# A nanobody against the strand and flanking helices of a DUF559 protein

The surface covered by this nanobody consisted of a β-strand, the helices on either side of it and a C-terminal tail. It belonged to a DUF559 domain-containing protein from a Planctomycetota bacterium. All structures and binding outcomes here were computed, not measured.

Target sequence: MASGSPSRRDGEPVYSVEYRRKLRAAQTKAEGLVWAMVRNRRLGGFKFRRQFAIEKMIVDFVCLDQFLIVELDGGYHDMTIEKDIERDRILNEKGFRVFRVPNEQVLQDADAVARGILKMLNTTPSP

Starting nanobody: QVQLQESGGGLVQAGGSLTLSCAVSGLTFFGHNMGWFRQAPGKEREFVAAISAVDDSTYYTDSVKGRFTISRDNAKNTVFLQMNSLKPEDTAVYYCAADYTVYYFPDWTAELFNYWGQGTQVTVSS

Predicted complex (target, then binder):
């Protein structure tokens, strides 16, 4: 059984092997749920691709027509945010919006996540 | 090239009201989390209010709950802050802010916001 809360060292979380395995399993399940909700134009008729390359980066899910990237966030907030800032800045410069959803939220309430993604897809800037 | 331009600031007597507006323009899609921050002289910029891109949920710092209301009009690309029952401690420069990454559960800190307006002065006299 994985330990509960992560320990900290020098401001960075340190995770046990068991905890890391649990995180990876949760991410795999969450990826499957999101793909199931968006594949084959199931969500609002919008076309999604998974594991799609943009520049030198692989994104979890993207709707190219709406320039919307959906990334599943499985890491501790502080540990991932610095890496995500630079990656997301580059994607934003290319015209993409990045929506980051925790794996746990997908697992707990996939319908709410689907509604959130759909709202992002239907938001249209004024001319 | 997202641009944020605040307006509606000014001088108001304690107990009065002001409505701040933030016009959003640029090449990006409107669908970002929007927030208001404020900075009084000699103090750090602090969170005031935010509205979620995901579900339009609103969030407020404790000192403004019940007095301030954030809202947005996506058709007009405008975010509003209705400030009622104003107090002298509300005196500050107010900034409109937007993120370029939409987190499902943001912590509403200034470091999560990447687009900032130039600010509008609100002064509440006793």
């Amino acid at each position: 059984m994985a330990s509960g809360s992560p320990s900290r060292r020098d401001g960075e979380p340190v995770y046990s092997v068991e905890y890391r395995r649990k995180l990876r399993a949760a991410q795999t399940k969450a990826e499957g749920l999101v793909w199931a909700m968006v594949r084959n134009r199931r969500l609002g008729g919008f076309k999604f691709r998974r594991q799609f390359a943009i520049e030198k980066m692989i994104v979890d899910f993207v709707c190219l027509d709406q320039f919307l990237i959906v990334e599943l966030d499985g890491g501790y907030h502080d540990m991932t945010i610095e890496k995500d800032i630079e990656r997301d800045r580059i994607l934003n410069e290319k015209g993409f919006r990045v929506f980051r959803v925790p794996n746990e939220q997908v697992l707990q309430d996939a319908d709410a996540v689907a509604r959130g993604i759909l709202k992002m897809l239907n938001t249209t800037p004024s001319p | 090239q997202v641009q944020l331009q605040e307006s509606g600031g000014g001088l108001v007597q304690a107990g009065g009201s002001l409505t701040l507006s933030c016009a959003v323009s640029g090449l990006t899609f409107f669908g970002h989390n929007m927030g208001w921050f404020r900075q009084a002289p000699g103090k750090e910029r602090e969170f005031v209010a935010a509205i979620s891109a995901v579900d339009d949920s609103t969030y407020y710092t404790d000192s403004v709950k019940g007095r301030f209301t954030i809202s947005r009009d996506n058709a007009k690309n405008t975010v509003f802050l209705q400030m009622n029952s104003l107090k002298p401690e509300d005196t500050a420069v107010y900034y409109c802010a937007a993120d370029y990454t939409v987190y499902y559960f943001p912590d509403w800190t200034a470091e999560l916001f990447n687009y900032w307006g130039q600010g509008t002065q609100v002064t509440v006299s006793s």

Residues are numbered sequentially along each chain, without an antibody numbering scheme. Each step modified the current lead, and its substitutions were kept only if predicted binding improved.

## CDR3 along the target strand

The first step, T101Y, left the binder's predicted hold on the target far looser. Threonine had hydrogen-bonded to target D88 and fitted against V98 and R100. The variant could not be placed reliably, perhaps because the ring was too large for that space between helix and strand.

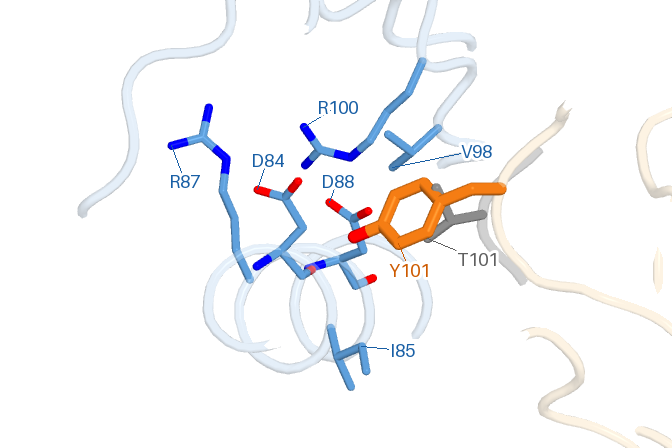
T101Y overlaid on the earlier pose, with the old side chain gray, the new one orange and target residues, including D88, V98 and R100, blue. The close-ups each come from a single predicted structure, whose polar contacts are dashed; only those that persist from model to model count as bonds in the text.

Introducing F105M was expected to weaken binding. The phenyl ring had rested on target P102 and Q105, whereas the more flexible methionine found no lasting partner. Next door, binder Y104 lost its hydrogen bond to target Q105, suggesting that the ring had also steadied its neighbour.

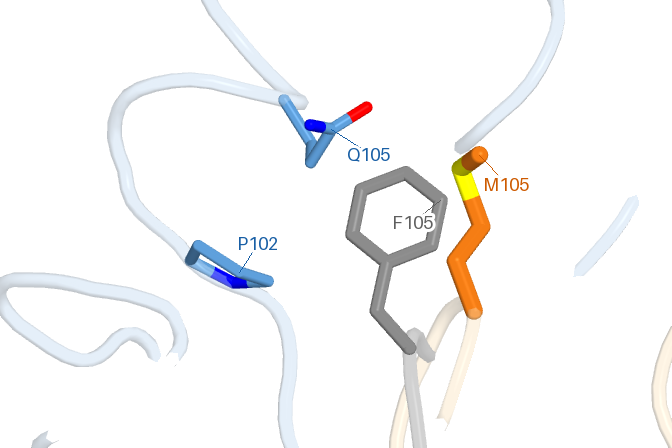
F105M beside target P102 and Q105.

Combining A53L in CDR2 with Y103G and F105L sharply lowered predicted affinity. In the current lead, those positions had respectively grazed target K119 and M120, leaned on R100, and covered P102 and Q105. No dependable complex emerged, and the three effects could not be separated.

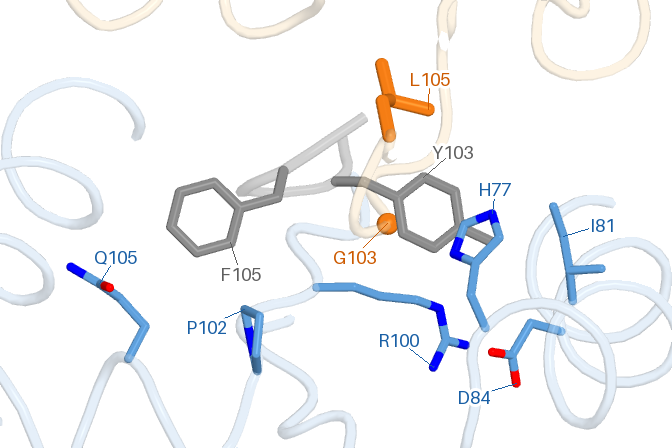
Y103G and F105L overlaid on the earlier pose, near target R100, P102 and Q105.

In the Y100F variant, the modelled interaction was largely preserved. Removing the hydroxyl cost a hydrogen bond to the backbone of target I85, but the ring lay against I85, D88, R89 and N92. Packing on this helix seemed to matter more than the bond. With no gain, tyrosine stayed.

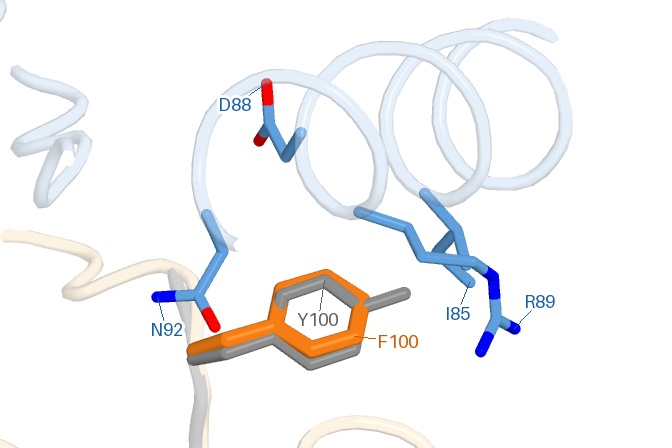
Y100F with target I85, D88, R89 and N92.

## The centre and rim of the interface

With F30Y, Y103I and L112F, computed affinity fell steeply. The original side chains had met target P125 in the tail, R100 in the strand and I81 in a helix, respectively. The variant had no reliable binding mode to show which change was responsible.

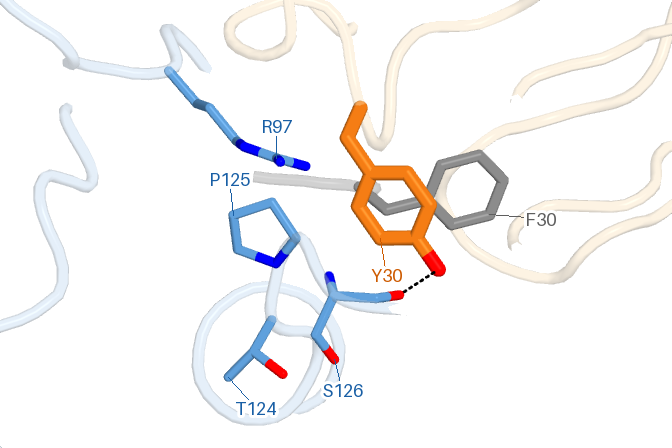
F30Y near target R97, T124 and P125.

H32D, V102L and Y104F together left the predicted grip much looser. Binder H32 had only brushed target N92, but V102 and Y104 had paired with the target strand through backbone hydrogen bonds. The new charge, altered branching or missing hydroxyl could each have contributed, as no trustworthy pose was found.

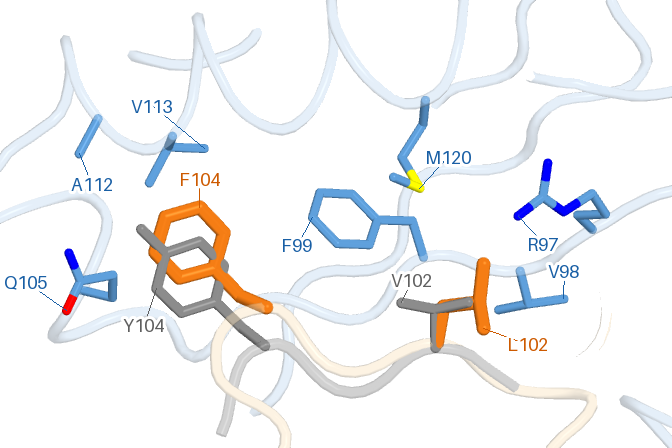
Y104F and V102L with target F99, Q105, V113 and M120.

Adding A53S to CDR2 was predicted to make binding much weaker. Alanine had lightly touched target K119 and M120, and serine kept no stable contact. So small a contact change did not explain so large a loss.

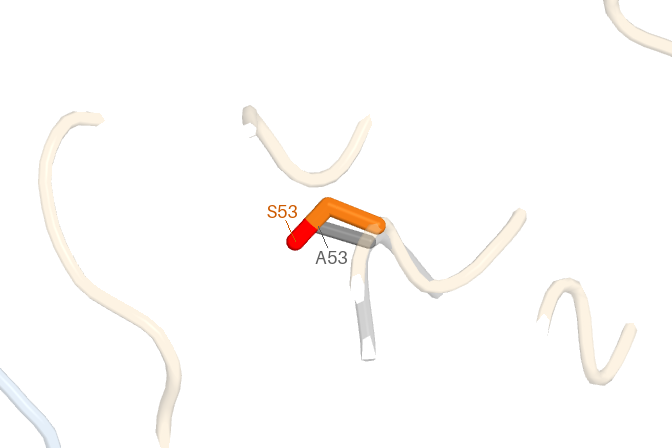
A53S, with the old binder overlaid on the new pose and no target residue near enough to draw.

D107T in CDR3 kept computed affinity about level and was not retained. Neither side chain engaged the target consistently, so the negative charge appeared dispensable.

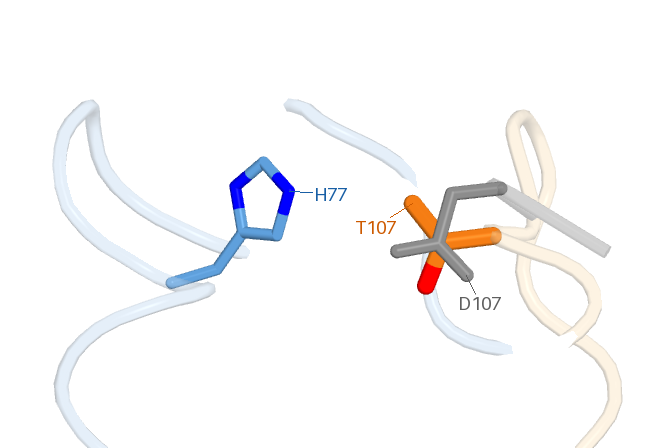
D107T with target H77.

In the G31F variant, the predicted interaction was greatly weakened. This CDR1 glycine had sat just within reach of target M120 and T123, while phenylalanine lay against P125 instead. Accommodating the ring may have disturbed how the loop met the tail.

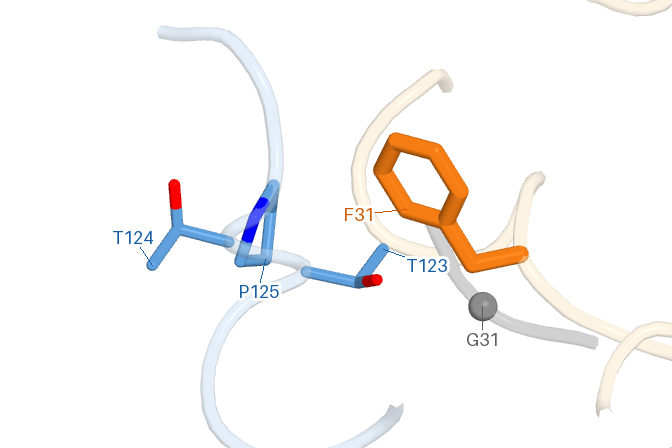
G31F beside target T123, T124 and P125.

With V102I, modelled affinity held roughly steady. Isoleucine, β-branched like valine, kept the backbone bonds to target V98 and R100 and the packing on F99 and M120, although binder T101 lost contact with target V98. The extra carbon brought no evident benefit, and valine stayed.

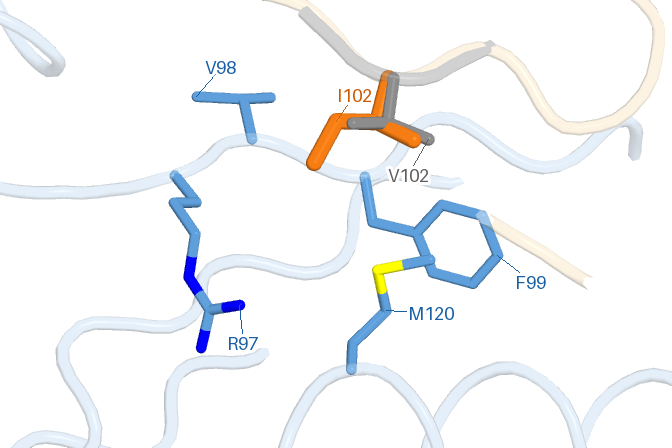
V102I with target V98, F99 and M120.

## CDR1 at the tail and CDR3 at the helices

G31R left the computed hold far looser. The variant gave no credible pose to compare with glycine's light contacts on target M120 and T123. A long, positive side chain may have been poorly suited to a site near target R97.

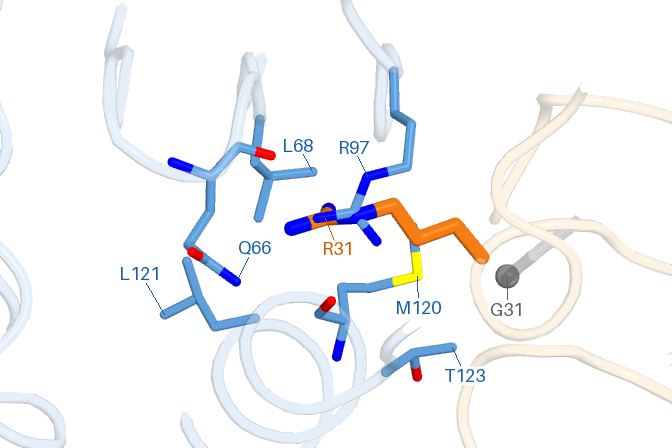
G31R overlaid on the earlier pose, near target R97, M120 and T123.

Introducing F29Q was expected to tighten binding, and this variant became the current lead. Phenylalanine had lain against target R97 and P125, whereas glutamine had no steady partner. Binder T28, however, now touched target T123 and hydrogen-bonded to the backbone of T124. The benefit was probably indirect, with CDR1 settling differently against the tail once the ring was gone.

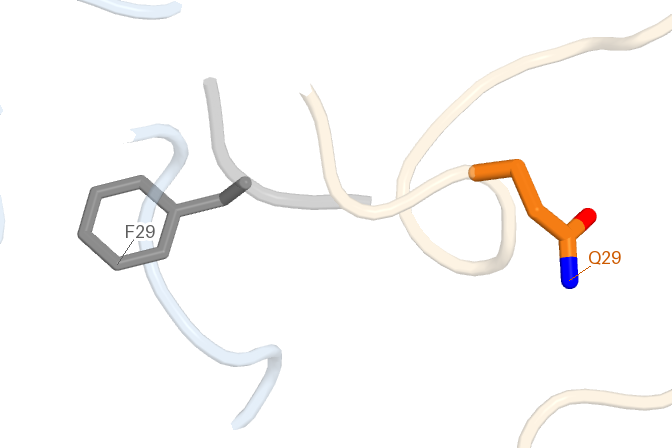
F29Q, with the old binder overlaid on the new pose and no target residue within drawing range.

G31S, Y100F and V102L together greatly lowered predicted affinity. In the current lead, G31 had skimmed target M120 and T123, Y100 had packed only on target N92, and V102 had paired with the strand. The variant could not be placed with confidence. Y100F had been tolerated earlier, which cast suspicion on the other two, but that was before F29Q.

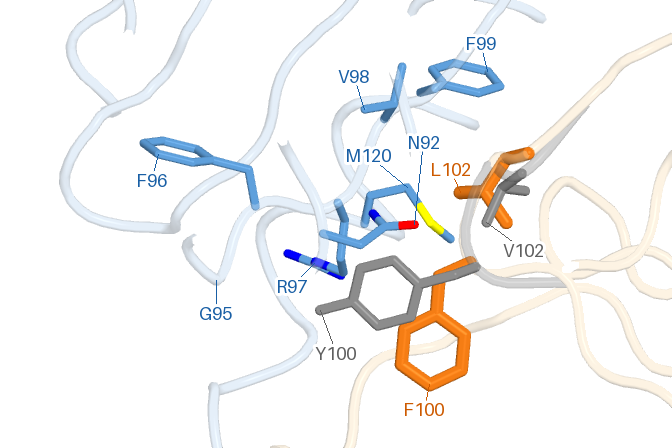
V102L and Y100F with target N92, V98, F99 and M120.

In the variant carrying G26K, Y100H and F105S, the modelled interaction was much weakened. Lysine, like glycine before it, scarcely reached target S126 and P127. Histidine hydrogen-bonded to target N92 and touched R97. Serine gave up the packing on target Q105, and binder Y104 lost its hydrogen bond there. That echoed F105M, though this step did not isolate the cause.

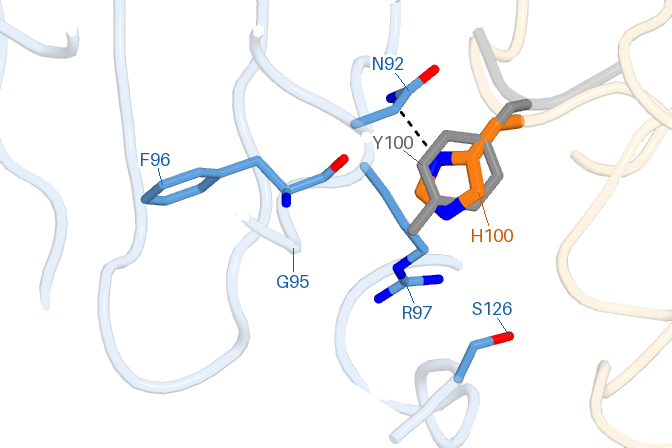
Y100H near target N92 and R97.

With Y100K alone, computed affinity fell sharply. The ring's packing on target N92 gave way to glancing contacts with R89 and N92, and binder T28 lost its hold on the tail. Lysine offered no flat face and brought a positive charge near target R89, either of which could have hurt.

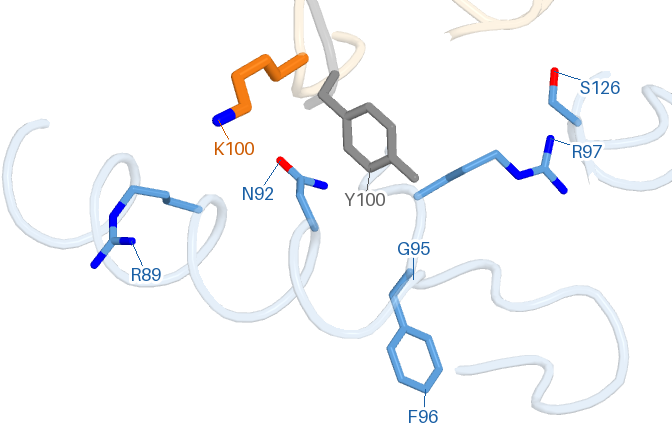
Y100K with target R89, N92 and R97.

G31Q, Y103F and E111R left the predicted hold tighter, and all three joined the current lead. Where glycine had hardly reached the target, glutamine packed on M120 and hydrogen-bonded to R97 and the backbone of K119, M120 and N122. A neutral amide can both donate and accept hydrogen bonds, which may have suited this helix end better than phenylalanine or arginine had.

In CDR3, F103 kept tyrosine's contact with target R100 and added I85. Binder E111 had sat near the like charge of target E82, whereas arginine formed a salt bridge with it and lay against I81. Elsewhere, binder F30 and Y100 regained target P125 and I85, respectively, while T28 lost the tail and T101 lost target V98. No single substitution could be credited.

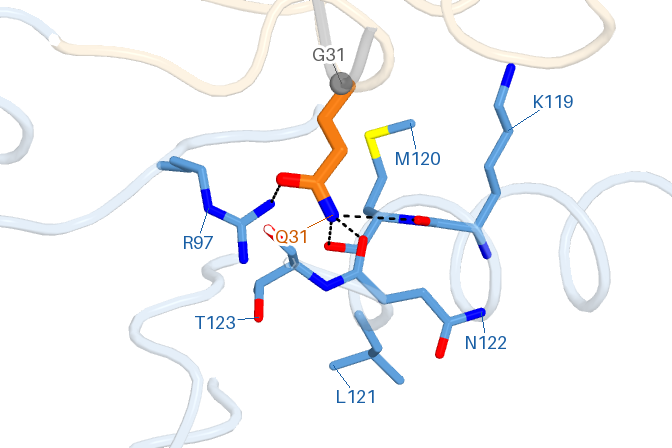
G31Q with target R97, K119, M120 and N122.

Adding Y104L was predicted to make binding far weaker. Tyrosine had nestled among target F99, V101, P102, Q105 and V113, hydrogen-bonding to Q105 and pairing its backbone with R100. With leucine the binder took a different pose, touching target V101, V113 and G116 and bonding through its backbone to Q105. The pairing with target R100 was gone, suggesting that tyrosine had helped keep CDR3 aligned on the strand.

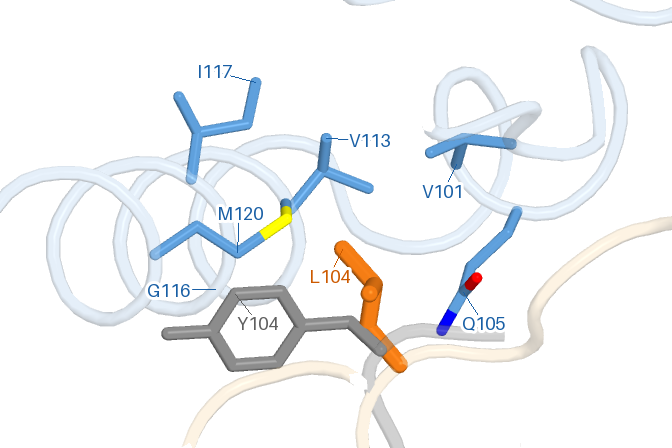
Y104L, with the old binder overlaid on the new pose, near target V101, Q105, V113 and G116.

## What this surface asked of a binder

The best design carried F29Q, G31Q, Y103F and E111R. It had a confidently modelled interface and was predicted to bind far better than the starting nanobody.

Final sequence: QVQLQESGGGLVQAGGSLTLSCAVSGLTQFQHNMGWFRQAPGKEREFVAAISAVDDSTYYTDSVKGRFTISRDNAKNTVFLQMNSLKPEDTAVYYCAADYTVFYFPDWTARLFNYWGQGTQVTVSS

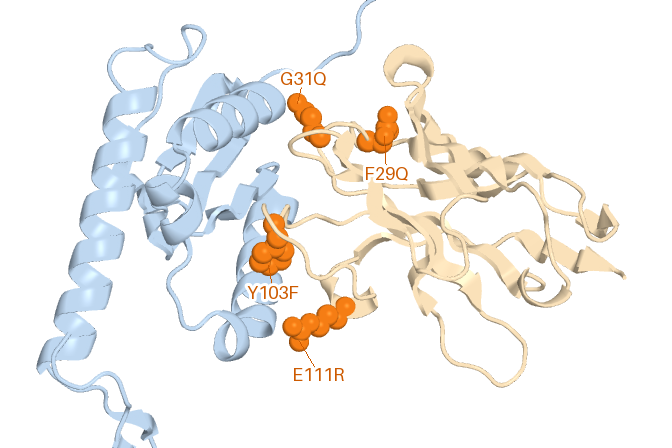
The final complex, with the target pale blue, the binder pale orange and the side chains that differ from the start as orange spheres.

The predictions favored a CDR3 paired with the target strand through the backbone of binder positions 102 and 104. They supported a compact threonine at 101, a β-branched valine or isoleucine at 102, tyrosine at 104, and aromatic rings at 100, 103 and 105.

Around that core, they favored glutamine over phenylalanine at binder position 29. They also favored, as a set, Q31 at the helix end, F103 against target I85 and R100, and R111 opposite target E82.

On the binder, they argued against tyrosine at 101, lysine at 100, leucine at 104, methionine at 105, serine at 53, and phenylalanine or arginine at 31. Leucine at 102 remained suspect, but was tried only alongside other substitutions.